Mutating a nanobody against a Txe/YoeB family toxin

The target is a Txe/YoeB family addiction module toxin from Longimicrobium sp.: MSSSGSIMTAAKRRADEPATSPAVPKEDRQAIVFSRFRQDLAWWIGSSPRTALRVMRLVEEIVRDPYFGTGKPEGLKHDKLGSWSRRITDSDRLIYLVQGASVYFLAARWHYERR

The starting binder is a 120-residue nanobody: QVQLQESGGGLVQAGGSLRLSCAASGSTEYVFAMGWYRQAPGKEREQVAGILTDGTTTYADSVKGRFTISRDNDTVYLQMNSLKPEDTAVYYCAANSLAAPGRSGINYYWGQGTQVTVSS

The two are predicted to dock like this:
């Protein structure tokens, strides 16, 4: 008799989730790390470990939600591949590409050139 | 600077095949994506296919199953099979490159284009 409650509980959780509630967060997107990003991160580790930690905090935010978070997420408007940036410092950006269930981390020491 | 040289365009009958090539040269170290775009008369340029440096590919719905993009070092190929008259366009090779450290943005490089004409 008590085993029928387990079946109802499982069905009830799926069926009874509030319609207006956000869906249960999906798993983090898979992170794919390009060699330039690894080189940049190693550079930050040697030169400014605090900045390296900020880079990794941005990585954690991005895999959870690539479109919202700190560092002023901006889509890069000139391609349709899904390239985005986040500010690491005033002059450095984290560049990433969102494709499906994956995020490609391209660079983390990418100076914004001022004129 | 990245230079892109296309080849392989031409005239082909419907149902036929062509293979386009694009050789990239110059400062290719920061190129993370290459691909093909096309522009037919009176239409906007559209992506046909793309390939990332890890081999991941993308295709426009209109060419899936007929076109195959591939890469060998700094040369990208587009194998075009089962060609249709609506595939007639100028085909452009494109490359997306991260700017070198100390410069901004993503740089977009384009080839000069190669004409593909598919006759009925």
């Amino acid at each position: 008799m008590s085993s029928s409650g387990s079946i109802m509980t499982a069905a009830k959780r799926r069926a009874d989730e509030p319609a207006t509630s956000p869906a249960v967060p999906k798993e983090d997107r898979q992170a794919i790390v390009f060699s330039r990003f690894r080189q940049d991160l190693a550079w930050w580790i040697g030169s400014s470990p605090r900045t390296a930690l900020r880079v990794m905090r941005l990585v954690e935010e991005i895999v959870r939600d690539p479109y919202f978070g700190t560092g002023k997420p901006e889509g890069l408007k000139h391609d349709k591949l899904g390239s985005w940036s986040r500010r690491i410092t005033d002059s450095d950006r984290l560049i990433y590409l969102v494709q499906g269930a994956s995020v490609y981390f391209l660079a983390a020491r990418w100076h914004y050139e001022r004129r | 600077q990245v230079q892109l040289q296309e080849s392989g365009g031409g005239l082909v009958q419907a149902g036929g095949s062509l293979r386009l090539s694009c050789a990239a040269s110059g400062s290719t170290e920061y190129v993370f994506a290459m691909g093909w775009y096309r522009q037919a008369p009176g239409k906007e340029r559209e992506q046909v296919a793309g390939i990332l440096t890890d081999g991941t590919t993308t295709y426009a719905d209109s060419v899936k199953g007929r076109f195959t993009i591939s890469r060998d070092n700094d040369t990208v190929y587009l194998q075009m099979n089962s060609l249709k008259p609506e595939d007639t366009a100028v085909y452009y090779c494109a490359a997306n490159s991260l700017a070198a450290p100390g410069r901004s943005g993503i740089n977009y490089y384009w080839g000069q284009g190669t004409q593909v004409t598919v006759s009925s």

The site includes a largely hydrophobic patch, formed by target Phe34, Leu81, Leu97, Tyr104 and Leu106, along with polar target residues such as Arg36, Asp79 and His111. All three CDR loops reach it. Numbering is sequential along each chain and follows no antibody scheme. Every structure and binding change here comes from a prediction model, with nothing measured in the lab. Each step starts from the best design so far, called the template.

1. Ser104→Lys and Tyr108→Asn both fall in CDR3. The serine makes a backbone hydrogen bond with target His111 and rests on Tyr112, while the binder's tyrosine lies against target His78 and Asp79, hydrogen bonding to the latter. With these mutations, the binder is predicted to bind about as tightly. The lysine only grazes the target, and the asparagine bonds to the backbone of target His78, which may offset the losses. The template stays unchanged.

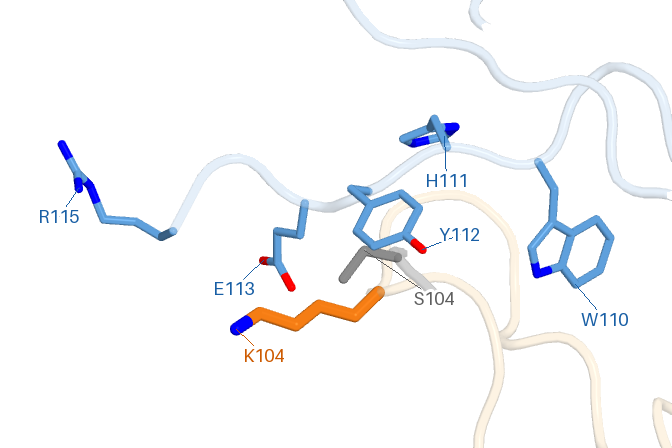
Ser104→Lys near target His111 and Tyr112, with the old side chain gray, the new one orange and target residues blue. Here and below, any dashes link polar atoms that lie close in one sampled model; the description keeps to bonds found in a majority of the models.

2. Leu52→Val shortens a CDR2 side chain that sits on target Leu97 and Tyr104, and Ser104→Thr adds a methyl group beside target His111 and Tyr112. According to the structural model, the pair decreases binding, so it is dropped. No reliable pose emerges. Valine may be too short to reach across the patch, but either mutation could be responsible.

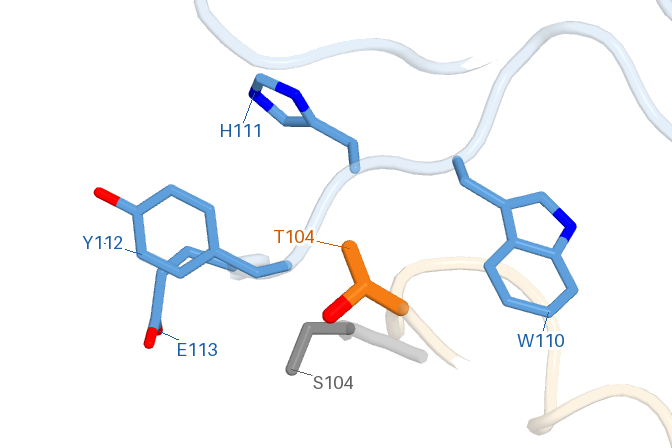
Ser104→Thr beside target Trp110, His111, Tyr112 and Glu113.

3. Leu98→Phe enlarges a CDR3 residue touching target Ile95 and Leu106, and Tyr108→Phe removes the hydroxyl from the ring beside target His78 and Asp79. Introducing both lowers the predicted affinity, and neither is kept. The model cannot place this binder with confidence, so crowding at position 98 and a lost hydrogen bond to target Asp79 are only possibilities.

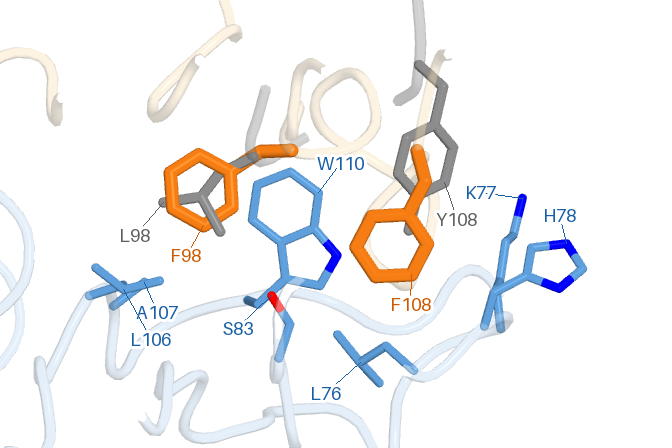
Leu98→Phe and Tyr108→Phe, with target residues including His78, Leu106 and Trp110.

4. Asp54→Trp replaces a CDR2 residue lying on target Phe34, and Gly102→Tyr replaces a CDR3 glycine that just brushes target His111. Once these mutations are made, the modelled interaction is undermined, and the template stands. The pose is too uncertain to read. Two large rings may be hard to fit, or CDR3 may need the flexibility of glycine.

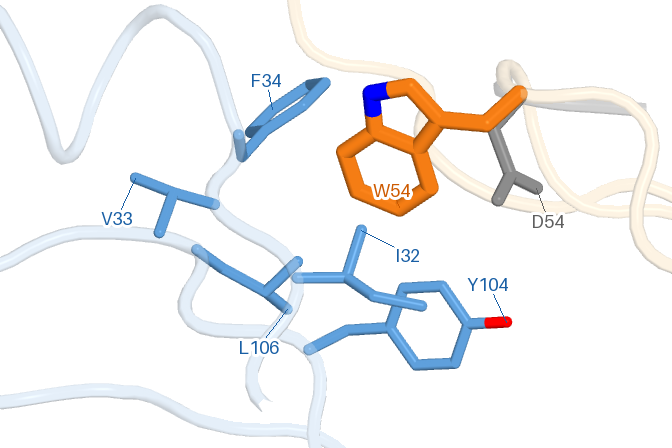
Asp54→Trp near target Ile32, Phe34 and Tyr104.

5. Gly50→Arg and Thr53→Ser are in CDR2, where the glycine has no consistent contact and the threonine hardly reaches target Phe34. The model suggests that the pair enhances recognition of the target, and it becomes the template. Arg50 lies along target Leu81 and Leu97 and hydrogen bonds to the Leu81 backbone and Gln99. Binder Leu52 also gains target Gln99, and binder Asp54 shifts from target Phe34 to Tyr104. Arginine's long stem and polar tip seem suited to this mixed surface. Ser53 remains marginal, although its contribution cannot be separated.

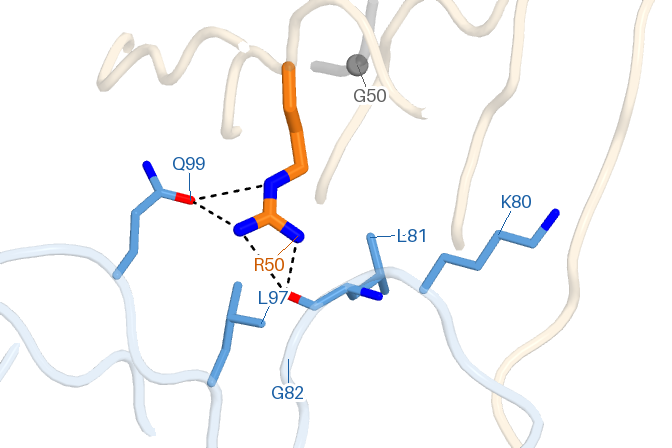
Gly50→Arg with target Leu81, Leu97 and Gln99.

6. Phe32→Gln replaces the CDR1 ring nestled among target Phe34, Leu81 and Leu106, and Arg50→Leu replaces the arginine bonded to target Leu81 and Gln99. If both are made, binding is expected to be far poorer, so they are discarded. There is no dependable pose. Plausibly, glutamine is too polar for the patch, and leucine's side chain cannot supply the hydrogen bonds.

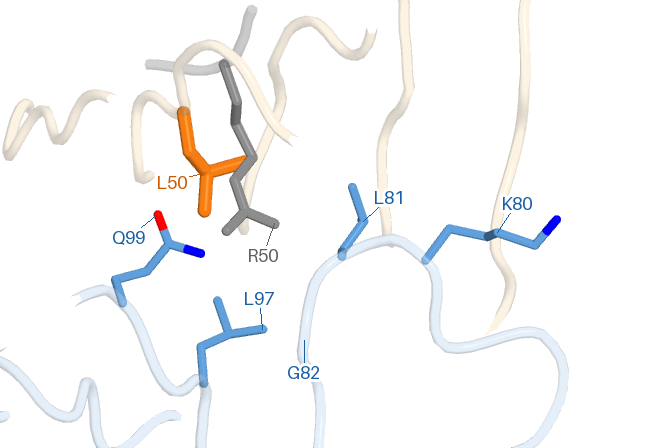
Arg50→Leu with target Leu81, Leu97 and Gln99.

7. Asp54→Gly removes a side chain from a residue that touches and hydrogen bonds to target Tyr104. Arg103→Gly removes one in CDR3 that only skims target Arg36 and Trp110. With both glycines, the binder is predicted to bind far more tightly, and this is the new template. The Gly103 backbone bonds to target Arg36. Gly54 itself makes little contact, but binder Ser53 settles on target Phe34, binder Thr56 gains a backbone hydrogen bond to target Tyr104, and binder Tyr108 reaches target Leu81. Less bulk may let both loops seat better, and losing a positive charge near target Arg36 may also help.

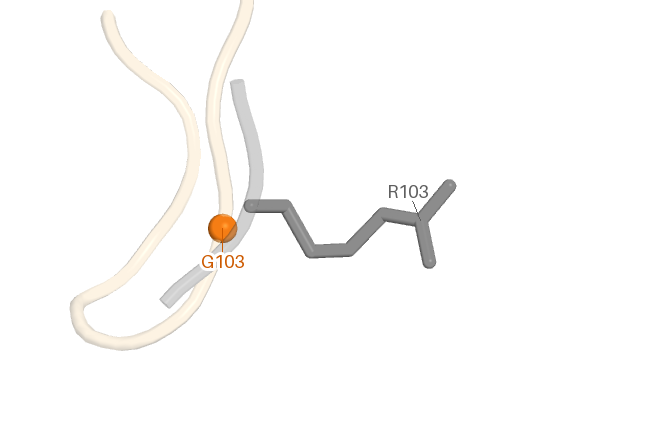
Arg103→Gly, with no target residue close enough to be drawn.

8. Gly54→Lys adds a long side chain at the fringe of target Ile32 and Tyr104, and Pro101→Ile replaces a CDR3 proline resting on target Arg36 and Gln39. According to the model, binding decreases sharply, and the pair is dropped. Lys54 meets target Ile32 and Phe34, but Ile101 makes only glancing contact. Binder Ser53 leaves target Phe34, and binder Thr56 loses its backbone bond, suggesting that both loops are unsettled.

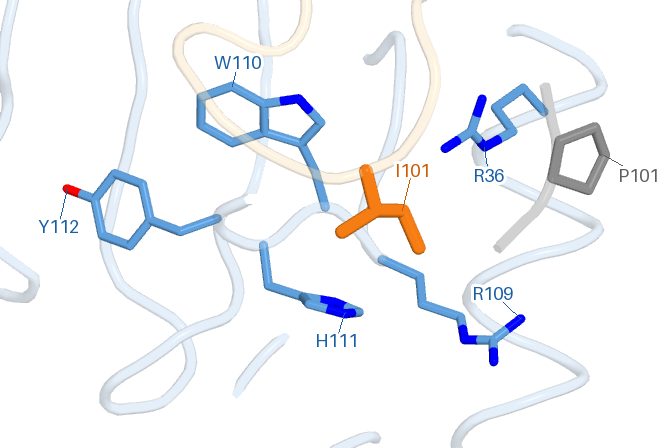
Pro101→Ile near target Arg36 and Arg109, with the old binder laid onto the new pose.

9. Gly54→Phe alone changes the same glycine beside target Ile32 and Tyr104. Introducing it greatly lowers the computed affinity, so glycine stays. The ring lies against target Ile32, Phe34 and Tyr104, yet binder Thr56 again loses its backbone bond and binder Tyr30 loses target Gln39. A side chain here probably props the loop away from its preferred seat, costing more than the added contacts return.

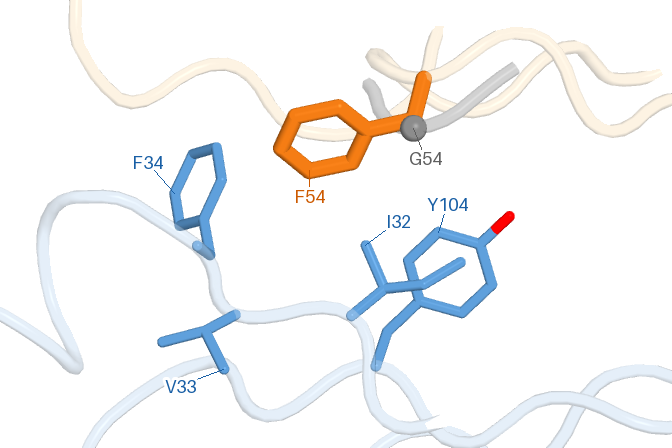
Gly54→Phe with target Ile32, Val33, Phe34 and Tyr104.

10. Met34→Arg changes a CDR1 residue with no lasting target contact, and Ala100→Pro changes a CDR3 residue whose backbone bonds to target Arg36. Once they are made, the predicted interaction is strengthened, and both join the template. Arg34 still has no stable contact and Pro100 keeps the same bond, so contacts do not explain the gain. Proline may stiffen the loop in a useful shape.

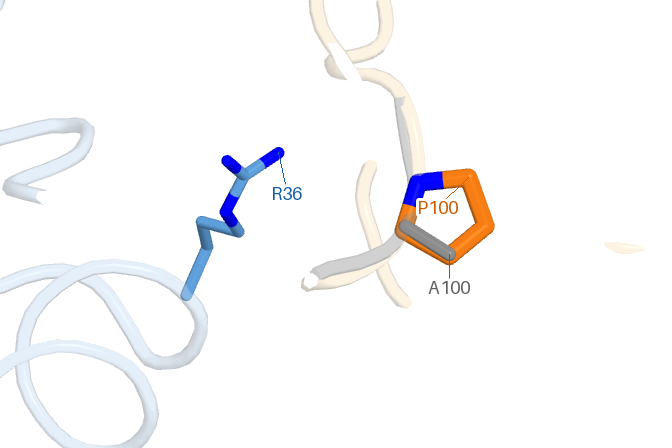
Ala100→Pro beside target Arg36.

11. Phe32→Trp enlarges the ring among target Phe34, Leu81, Leu97 and Leu106, and Tyr108→Ser removes the ring lying on target Asp79 and Leu81. The model suggests that this severely hinders recognition, and the template is retained. Trp32 keeps the same partners, but Ser108 loses steady contact and binder Arg50 loses its bond to the target Leu81 backbone. A new bond from binder Glu29 to target Gln39 apparently cannot make up for the disturbance around Leu81.

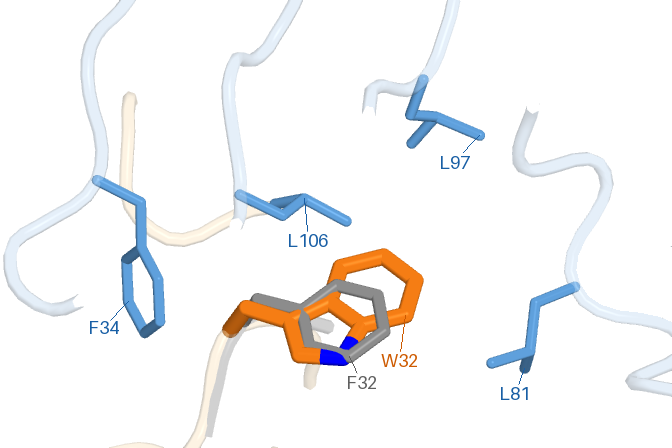
Phe32→Trp among target Phe34, Leu81, Leu97 and Leu106.

12. Thr56→Asp alters a CDR2 residue that touches target Gln99 and Tyr104, bonding to the tyrosine through both backbone and side chain. If it is made, binding is expected to be better, and it is carried forward. Aspartate keeps the same contacts, so they offer no clear explanation. Its carboxylate may be a stronger acceptor for the tyrosine hydroxyl.

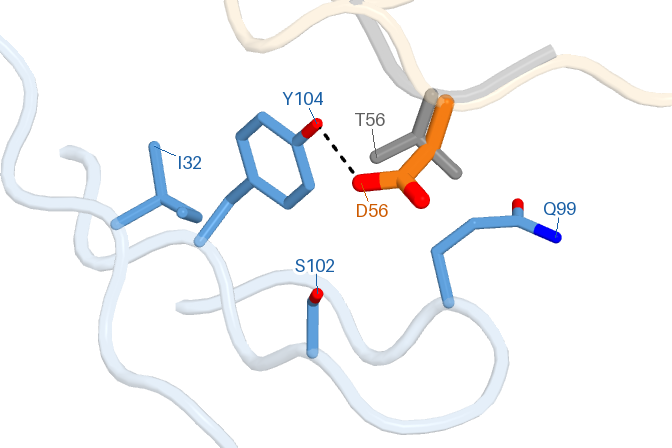
Thr56→Asp with target Ile32, Gln99, Ser102 and Tyr104.

13. Thr58→Arg replaces a CDR2 residue hydrogen bonded to target Gln99. Ser104→Asp replaces one that touches target Trp110 and His111 and bonds to the His111 backbone. With this pair, the binder is predicted to bind less tightly, so neither is kept. Asp104 preserves the serine's contacts, whereas Arg58 only grazes target Gln99. That lost bond is a plausible cause, though the new charges could matter too.

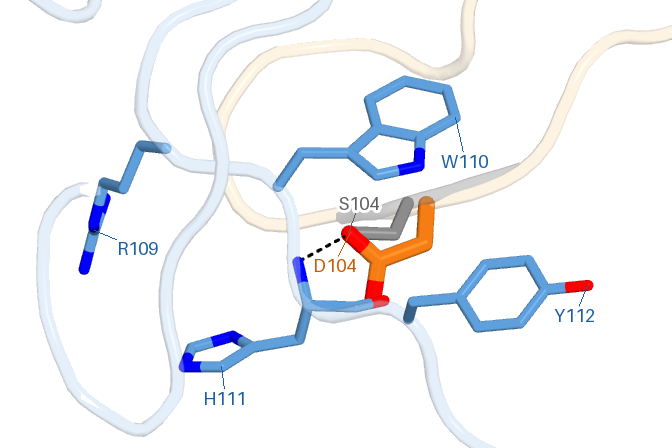
Ser104→Asp beside target Arg109, Trp110, His111 and Tyr112.

14. Leu52→Val returns, now with Gly105→Ser in CDR3. The leucine spans target Leu97, Gln99 and Tyr104, and the glycine lightly brushes target Trp110. According to the model, binding decreases, leaving the template unchanged. Val52 retains only target Tyr104, Ser105 stays peripheral, and binder Gly54, Ile106 and Tyr108 each lose an interaction. As in step 2, valine may lack the reach, though it is never tested alone.

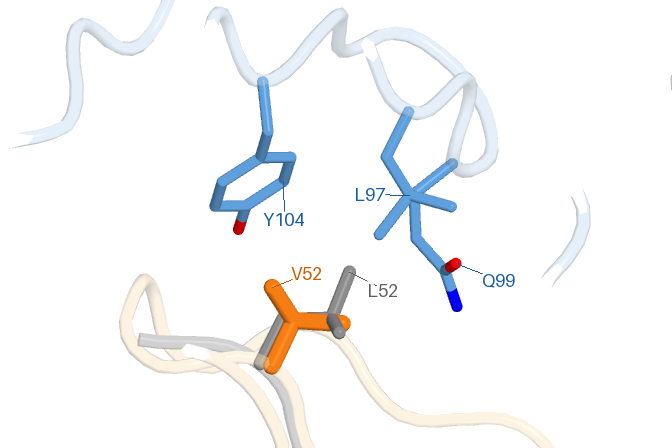
Leu52→Val with target Leu97, Gln99 and Tyr104.

15. Val31→Trp changes a CDR1 residue at the edge of target Phe34, and Ala99→Trp changes a CDR3 residue whose backbone bonds to target Arg36. Introducing both lowers the predicted affinity steeply, and they are discarded. Neither ring finds a firm contact. The binder's Leu98 backbone picks up target Arg36, but binder Pro101 loses target Arg36 and Gln39, suggesting that the bulk displaces CDR3.

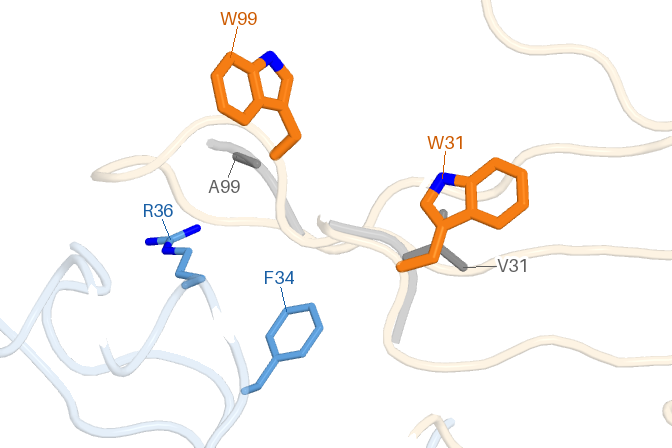
Val31→Trp and Ala99→Trp near target Phe34 and Arg36.

16. Tyr30→Arg replaces a CDR1 ring that lies against target Arg36 and Gln39 and hydrogen bonds to the glutamine. Once it is made, the modelled interaction is weakened, so tyrosine stays. Arg30 loses those contacts and merely skims target Phe34, which binder Ser53 also leaves. Loss of the flat ring and repulsion from target Arg36 are both likely contributors.

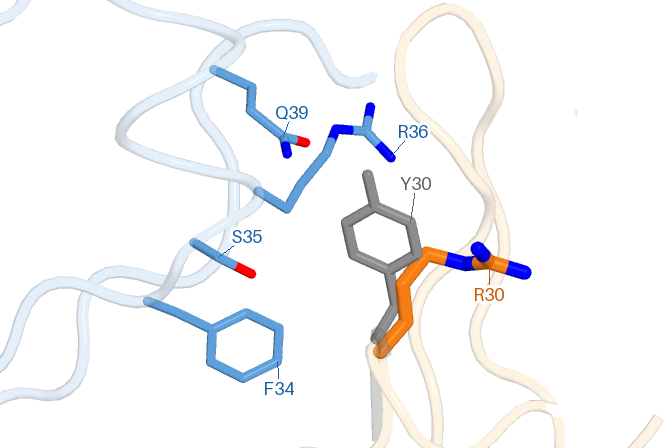
Tyr30→Arg with target Phe34, Ser35, Arg36 and Gln39.

The best design is the template from step 12, which is predicted to bind far better than the start. It carries Met34→Arg, Gly50→Arg, Thr53→Ser, Asp54→Gly, Thr56→Asp, Ala100→Pro and Arg103→Gly.

Its sequence is: QVQLQESGGGLVQAGGSLRLSCAASGSTEYVFARGWYRQAPGKEREQVARILSGGDTTYADSVKGRFTISRDNDTVYLQMNSLKPEDTAVYYCAANSLAPPGGSGINYYWGQGTQVTVSS

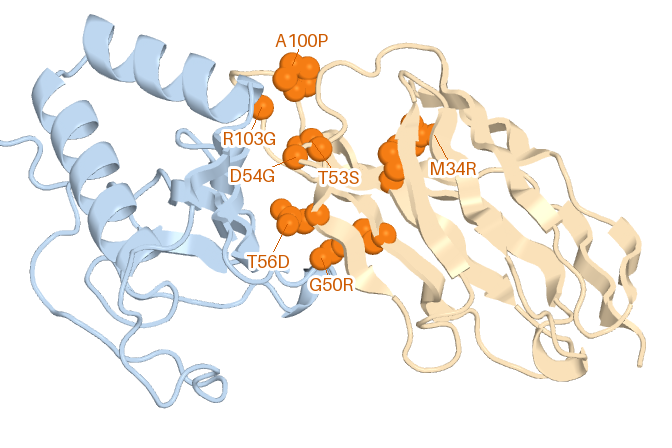
The final complex, with the target pale blue, the binder pale orange and side chains that differ from the start as orange spheres.

Against this target, the predictions favor covering the hydrophobic patch with moderately sized nonpolar side chains, namely binder Phe32, Leu52 and Leu98. Around them they favor hydrogen bonding groups: binder Arg50 reaching the target's Leu81 backbone and Gln99, binder Thr58 at that same glutamine, and binder Asp56 at target Tyr104. Binder position 54 does best as glycine.

At target Arg36, the predictions favor the ring of binder Tyr30 and a compact CDR3 stretch, with Ala99, Pro100 and Gly103 offering backbone bonds and Pro101 resting alongside. Binder Ser104, Ile106 and Tyr108 cover target Trp110, His111, Asp79 and Leu81, and this edge tolerates some change.

The things to avoid are bulk at binder position 54 and arginine at position 30, both shown by single mutations. Paired mutations also argue, less conclusively, against shortening binder Leu52, replacing binder Phe32 or Pro101, and crowding the loops with large aromatic rings.